# Mutating a nanobody against Bacillaceae shikimate kinase

Target, shikimate kinase from Bacillaceae: MRKNIVLVGFMGTGKSTVGKLLAEQLNRTFYDMDDVIVEKEGKSVAEIFSTKGERYFREVERKWTINYCTKKENAVVALGGGAFVQAPIREACLAHTEVVLLSLSWETWVERMEELKEGRPLLQEKNVKEIRNLFEERATMYAEAHHRIVTDGFTPEEVTEQIIALLQDEMQE

Starting nanobody, numbered sequentially along the chain: QVQLQESGGGLVQAGGSLRLSCAASGSIRRVNSMTWYRQAPGKQREWVATMLSNGATGYASSVEGRFTLSRDNAKNTVYLQMNSLKPEDTAVYYCNLNQGNKEYWGQGTQVTVSS

The two are predicted to dock like this:
């Protein structure tokens, strides 16, 4: 039985785009955990926070992320932002799946952030230092992934091909 | 344990060329990528160029068209050909190797471009 493939990384690193391509090329099912949570709860993430609170959301996130990563077969799963920071999720994924970090340098991410600020009021409201602190804090947890793929300067298709090559070599052993 | 040795740095006039080498040795298995970064005095380290294990290359916009990566897989060595050098390219250039989830750094090599 092939292990599920789990994609982690900061927002803007292309997890959903790469995940869809990867699943398509490997003939696997793609799950985006933010979408799964919204579907299971019947509410947006914001609605869950406002009606049931942060603790409830984290419990739901933990429940469904672990379930999809460990119980679904033949899957590629993109984790929501912050999910891999939760120790139970991280430990389950590392034990039972192939965890792939889509890594991006801060400098390249900042270039994308400037392009994305148009139409994104939340990013326009946060200063660069606050976003950098979050980026760096999460990087320490992402470093625990089994594989780190540098995405700077590469298309989603090129990143997908790199992941396939690395995983096929590991499976042949 | 992986060791990285950069070489090829030096002093060159604007418009000139240099070729940097990064040789990897030690416990080398499935290299994910080899990357060049640079850091000028008083500035943050910046990404310059990366070669993925499948041979794909990516470049920072500031060097694209002027810098070219190549490799010798038999020697686990990546080369950075730097043409049309500008004073703004003056920096310590660091080689970085990703293998599994581990990241390895060389000691750096100085490139100085005089006007």
């Amino acid at each position: 039985m092939r292990k599920n493939i789990v994609l982690v990384g900061f927002m803007g690193t292309g997890k959903s785009t790469v995940g869809k391509l990867l699943a398509e090329q490997l003939n696997r099912t793609f799950y985006d955990m933010d979408d799964v949570i919204v579907e299971k709860e019947g509410k947006s993430v914001a609605e869950i926070f406002s009606t049931k609170g942060e603790r409830y959301f984290r419990e739901v996130e933990r429940k469904w992320t672990i379930n999809y990563c460990t119980k679904k077969e033949n899957a590629v799963v993109a984790l929501g932002g912050g999910a891999f920071v939760q120790a139970p999720i991280r430990e389950a994924c590392l034990a039972h799946t192939e965890v792939v970090l889509l890594s991006l340098s801060w400098e390249t991410w900042v270039e994308r952030m400037e392009e994305l600020k148009e139409g994104r009021p939340l990013l326009q409201e946060k200063n660069v230092k606050e976003i950098r602190n979050l980026f760096e804090e999460r990087a320490t947890m992402y470093a625990e992934a089994h594989h780190r793929i540098v995405t700077d300067g590469f298309t989603p298709e090129e990143v997908t091909e790199q992941i396939i090559a690395l995983l096929q070599d590991e499976m042949q052993e | 344990q992986v060791q990285l040795q950069e070489s090829g740095g030096g002093l060159v006039q604007a418009g000139g060329s240099l070729r940097l080498s990064c040789a990897a040795s030690g416990s080398i298995r499935r290299v994910n990528s080899m990357t060049w970064y640079r850091q000028a005095p008083g500035k943050q380290r910046e990404w310059v160029a990366t070669m993925l294990s499948n041979g794909a290359t990516g470049y920072a916009s500031s060097v694209e068209g002027r810098f070219t990566l190549s490799r010798d897989n038999a020697k686990n060595t990546v080369y950075l050909q730097m043409n049309s050098l500008k004073p703004e390219d003056t920096a310590v250039y660091y080689c970085n190797l990703n293998q599994g989830n581990k990241e390895y750094w060389g000691q750096g090599t100085q490139v100085t471009v005089s006007s």

All structures and effects below were computed, and none was confirmed by experiment.

## Candidate 1: G58K

Binder Gly58 in CDR2 grazed target Gly153 and Phe154. Replacing it with lysine was predicted to destabilize the complex. The candidate could not be placed reliably, leaving it only a guess that the long, charged side chain fitted poorly.

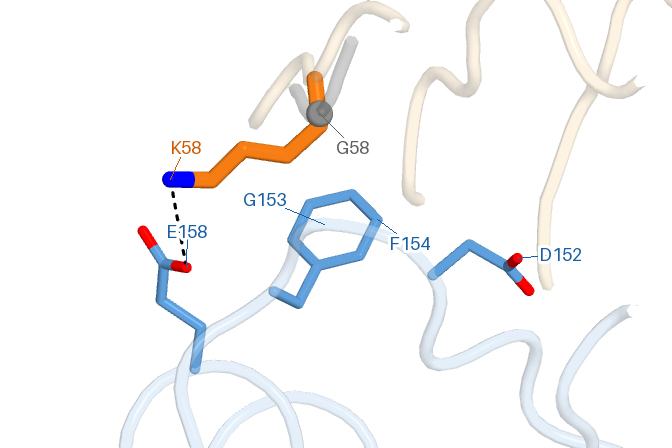
G58K near target Asp152, Gly153, Phe154 and Glu158, with the old residue gray, the new one orange and the target's residues blue. In every panel, a dashed line is a polar contact in that particular model; some don't hold up in repeat predictions, and the text doesn't count them.

## Candidate 2: T50V

Binder Thr50 in CDR2 rested against target Val150 and Phe154. Valine here was predicted to destabilize the complex greatly, and no dependable pose emerged. Since valine keeps threonine's shape but replaces its hydroxyl with a methyl, the hydroxyl may have mattered.

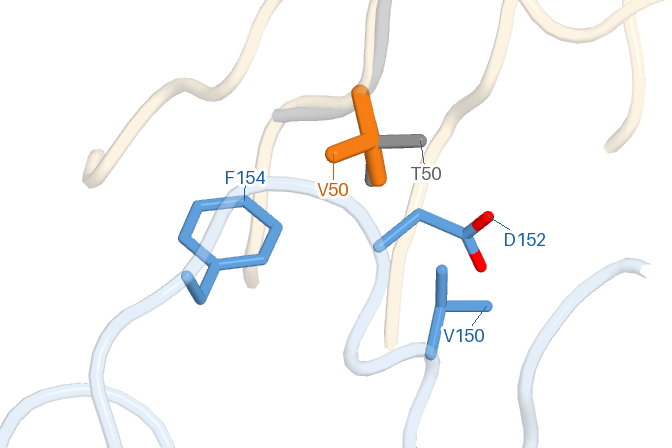
T50V, overlaid on the earlier pose, near target Val150, Asp152 and Phe154.

## Candidate 3: R30Q and N98R

Binder Arg30 in CDR1 brushed target Asp169, while Asn98 in CDR3 hydrogen-bonded to target Arg148. Together the mutations were predicted to destabilize the complex severely. The pose was uncertain. Repulsion between binder Arg98 and target Arg148 was plausible, but neither mutation was tested alone.

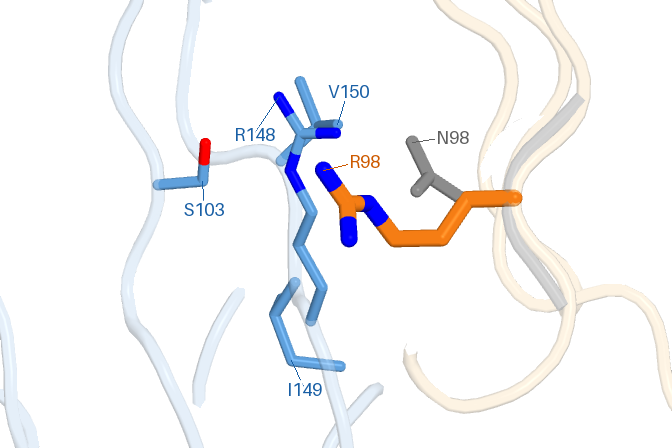
N98R, overlaid on the earlier pose, near target Arg148, Ile149 and Val150.

## Candidate 4: N32V

Binder Asn32 in CDR1 hydrogen-bonded to the target's Arg148 backbone and, through its own backbone, to target Gln162. It also lay against target Leu166. The mutation was predicted to stabilize the complex, and this candidate replaced the starting design as the baseline. Val32 gave up those bonds and packed against Gln162 and Leu166, suggesting that a small hydrophobic group suited this patch of helix.

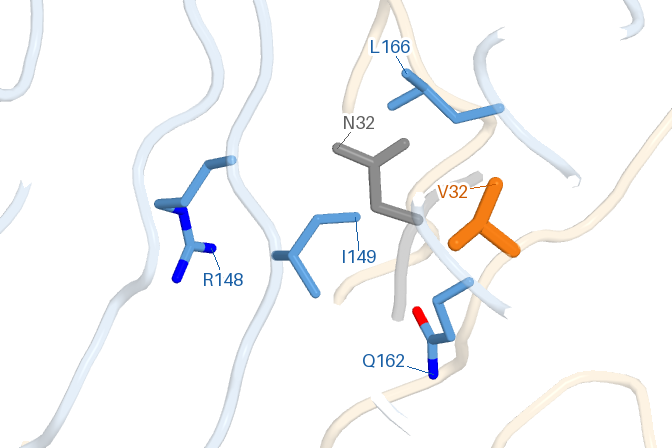
N32V beside target Arg148, Gln162 and Leu166.

## Candidate 5: N54T and A56K

In CDR2, binder Asn54 skimmed target Glu161, and binder Ala56 leaned on target Phe154. Predicted to stabilize the complex, the pair joined the baseline. Thr54 lightly touched target Glu161 and Gln162, Lys56 lay along target Phe154 and Glu158, and binder Ser53 gained a backbone hydrogen bond to Gln162. A positive charge probably suited this acidic helix, although the two contributions were not separated.

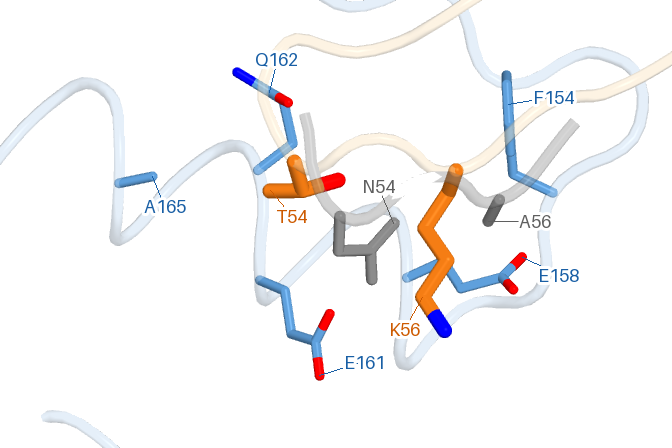
N54T and A56K with target Phe154, Glu158, Glu161 and Gln162.

## Candidate 6: E103D

Binder Glu103 in CDR3 formed a salt bridge with target Arg148. Shortening it to aspartate was predicted to stabilize the complex, and the mutation was kept. The bridge survived. Elsewhere, binder Arg30 bonded to the target's Asp169 backbone, binder Lys56 paired with target Glu161, and binder Asn101 met target His146, while binder Gln44 and Asn98 lost hydrogen bonds. The shorter acid may have let the whole nanobody settle more favorably.

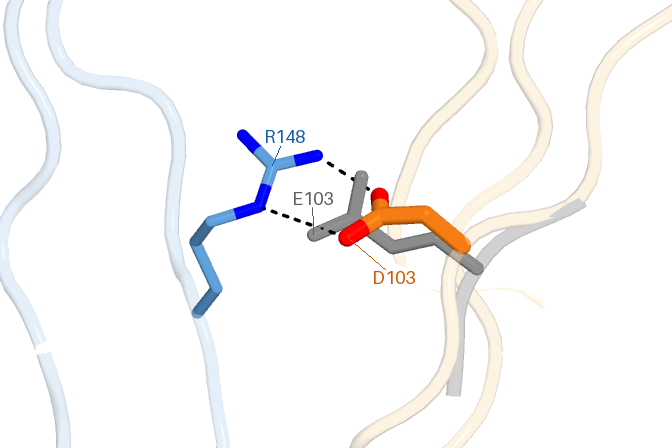
E103D opposite target Arg148.

## Candidate 7: S33T

Binder Ser33 in CDR1 just reached target Val150. With threonine, predicted stability was essentially unchanged, so the baseline stood. Thr33 hydrogen-bonded to target Gln162, but binder Val32 and Thr54 stopped packing there. Gains and losses apparently cancelled.

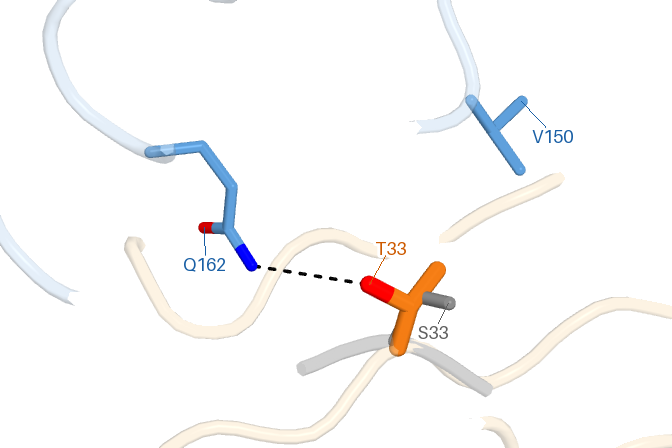
S33T near target Val150 and Gln162.

## Candidate 8: L52Y

Binder Leu52 in CDR2 sat against target Phe154 and Gln162. Tyrosine was predicted neither to stabilize nor to destabilize the complex and was not retained. It kept both partners, reached target Ile149, Glu158 and Val159, and bonded to the target's Val150 backbone. Why the extra contacts brought no benefit was unclear.

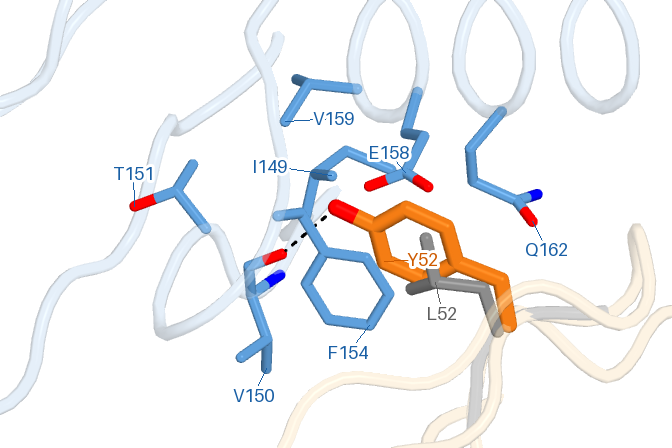
L52Y among target Ile149, Val150, Phe154, Glu158, Val159 and Gln162.

## Candidate 9: N101K

Binder Asn101 in CDR3 rested on target His146. Lysine was predicted to destabilize the complex and was dropped. It kept that contact and added a backbone hydrogen bond to His146, yet binder Arg30 lost its bond to target Asp169, and binder Lys56 its bridge to target Glu161. The longer side chain may have shifted the binder.

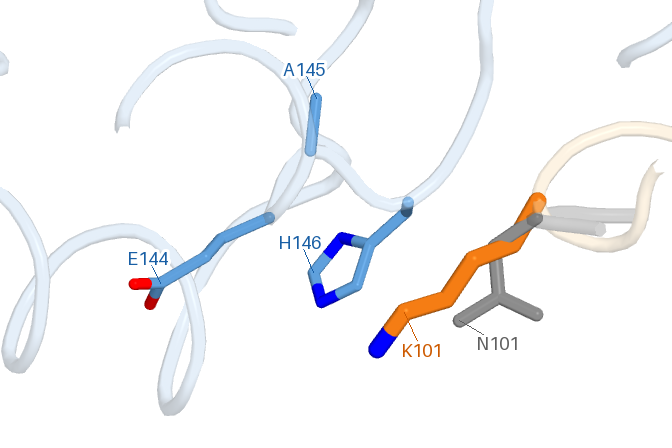
N101K beside target Glu144, Ala145 and His146.

## Candidate 10: S33N

Binder Ser33, in marginal contact with target Val150, became asparagine. The prediction was a destabilized complex. Asn33 bonded to the target's Gln162 and Arg148 backbone, while binder Val32 and Thr54 lost their packing on Gln162. Threonine had caused the same losses without penalty, so asparagine's greater size or polarity may have made the difference.

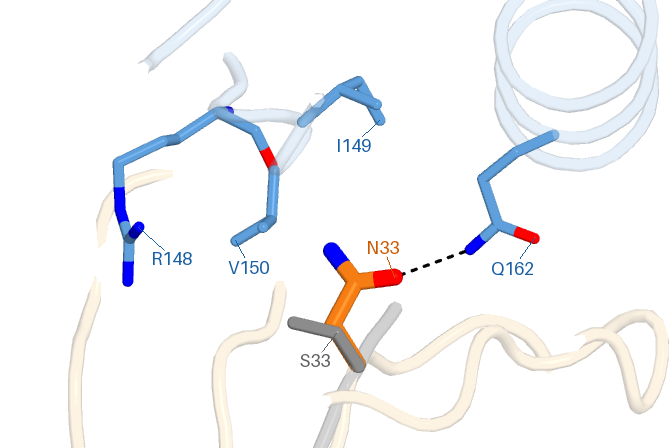
S33N with target Arg148, Val150 and Gln162.

## Candidate 11: N96Y

Binder Asn96 in CDR3 made glancing contact with target Arg148. Tyrosine was predicted to destabilize the complex sharply. Although Tyr96 hydrogen-bonded to Arg148, binder Arg30, Thr54 and Ser61 lost contacts with target Asp169, Gln162 and Glu111, respectively. Such scattered losses suggested that the bulky ring disturbed the overall fit.

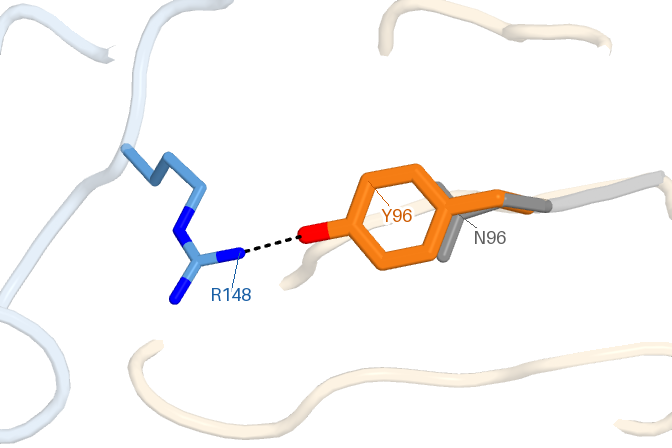
N96Y next to target Arg148.

## Candidate 12: N101R

Arginine replaced binder Asn101, which lay against target His146. This was predicted to destabilize the complex. Arg101 formed salt bridges with target Glu98 and Glu170 and packed against target His146 and His147. As with lysine, however, the binder's Arg30 hydrogen bond and Lys56 bridge disappeared, hinting that a long cation here gained local contacts at the expense of distant ones.

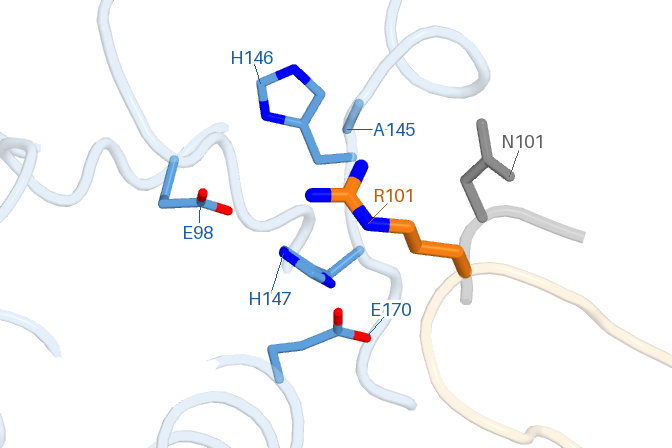
N101R among target Glu98, His146, His147 and Glu170.

## Candidate 13: V31S and S33T

In CDR1, binder Val31 had no lasting target contact, and binder Ser33 grazed target Val150. The pair left predicted stability about level and was not carried forward. Ser31 hydrogen-bonded to target Asp169 and touched target Leu166, while Thr33 made only faint contacts. Binder Arg30 let go of Asp169, so one partner seemingly substituted for another.

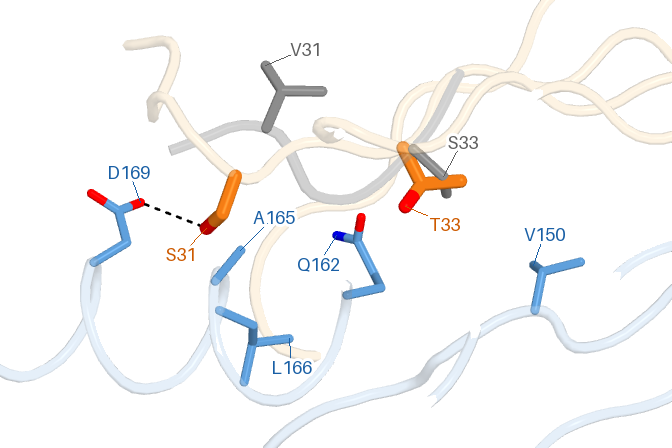
V31S and S33T near target Val150, Gln162, Leu166 and Asp169, with the old binder overlaid on the new pose.

## Candidate 14: G58T

Binder Gly58 skirted the target loop of Asp152, Gly153 and Phe154. Threonine made no appreciable difference to predicted stability, and the baseline held. Thr58 packed along that loop and bonded to the Asp152 backbone, perhaps offset by the contacts binder Val32 and Ser53 lost with target Gln162.

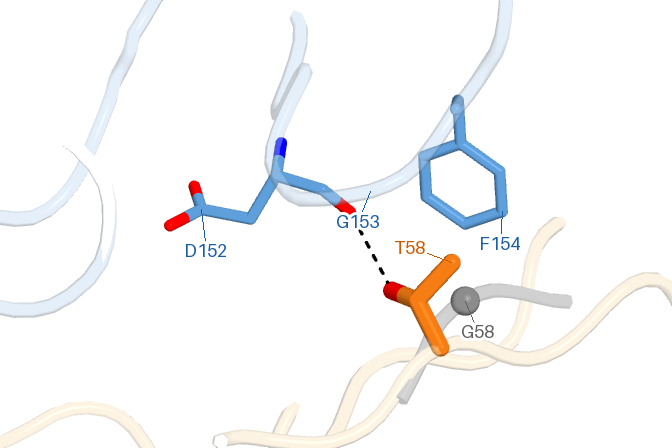
G58T alongside target Asp152, Gly153 and Phe154.

## Candidate 15: V32N and K56R

Binder Val32 touched target Gln162, while binder Lys56 lay along target Phe154 and Glu158 and bridged to target Glu161. The mutated complex was predicted to be about as stable as the baseline, which stayed. Asn32 recovered its original hydrogen bonds, and Arg56 added a salt bridge with Glu158. Arginine may have compensated for losing valine, or valine may have mattered less in this background.

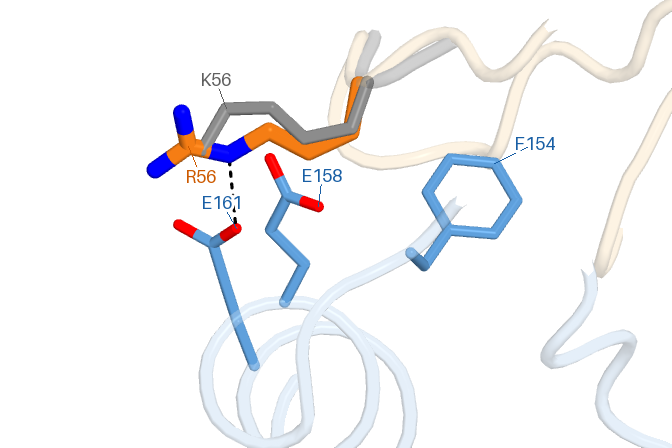
K56R with target Phe154, Glu158 and Glu161.

## Candidate 16: S33G and S53P

Binder Ser33 brushed target Val150, and Ser53 in CDR2 hydrogen-bonded to target Gln162 through both backbone and side chain. The combination was predicted to destabilize the complex greatly. Gly33 had no persistent contact, and Pro53 merely rested against Gln162. Proline lacks both a hydroxyl and a backbone NH, a likely cause, though glycine could also have loosened CDR1.

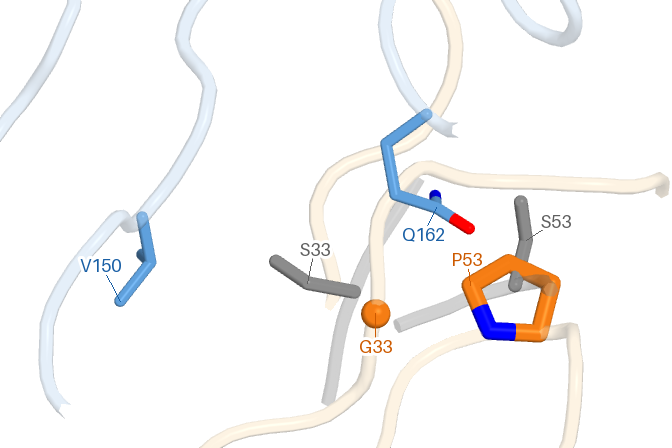
S33G and S53P near target Val150 and Gln162.

## Final design: N32V, N54T, A56K and E103D

Candidate 6 was the best design: QVQLQESGGGLVQAGGSLRLSCAASGSIRRVVSMTWYRQAPGKQREWVATMLSTGKTGYASSVEGRFTLSRDNAKNTVYLQMNSLKPEDTAVYYCNLNQGNKDYWGQGTQVTVSS

Its four mutations together were predicted to stabilize the complex greatly relative to the start, and its interface was modelled with confidence.

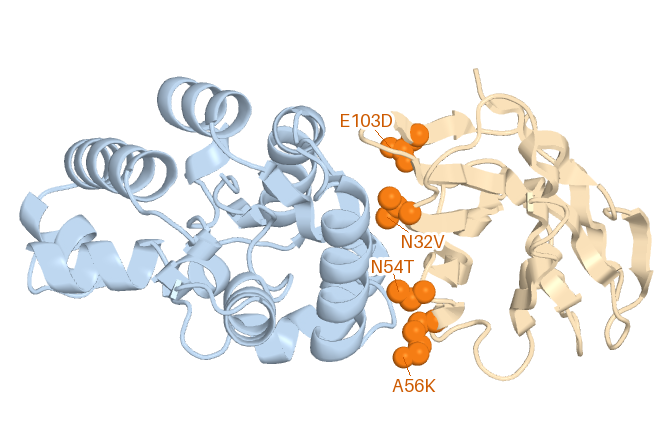
The final complex, with the target pale blue, the binder pale orange and the mutated side chains as orange spheres.

## What the predictions favored

CDR2 carried much of the modelled interface. Binder Thr50 and Leu52 covered target Phe154, binder Ser53 and Thr54 hydrogen-bonded to target Gln162, and binder Lys56 faced target Glu158 and Glu161. On the binder, the predictions favored threonine over valine at 50, a small hydrophobic residue at 32, and the shorter acid at 103 opposite target Arg148. Threonine at 54 and a positive charge at 56 were favored as a pair, and keeping serine at 53 appeared prudent.

Tyrosine at binder position 52 and threonine at 33 or 58 were tolerated without gain. The predictions disfavored long cations at 58 and 101, asparagine at 33, tyrosine at 96, and the pairs R30Q with N98R and S33G with S53P. New local contacts often cost existing ones elsewhere, so adding contacts did not by itself improve predicted binding.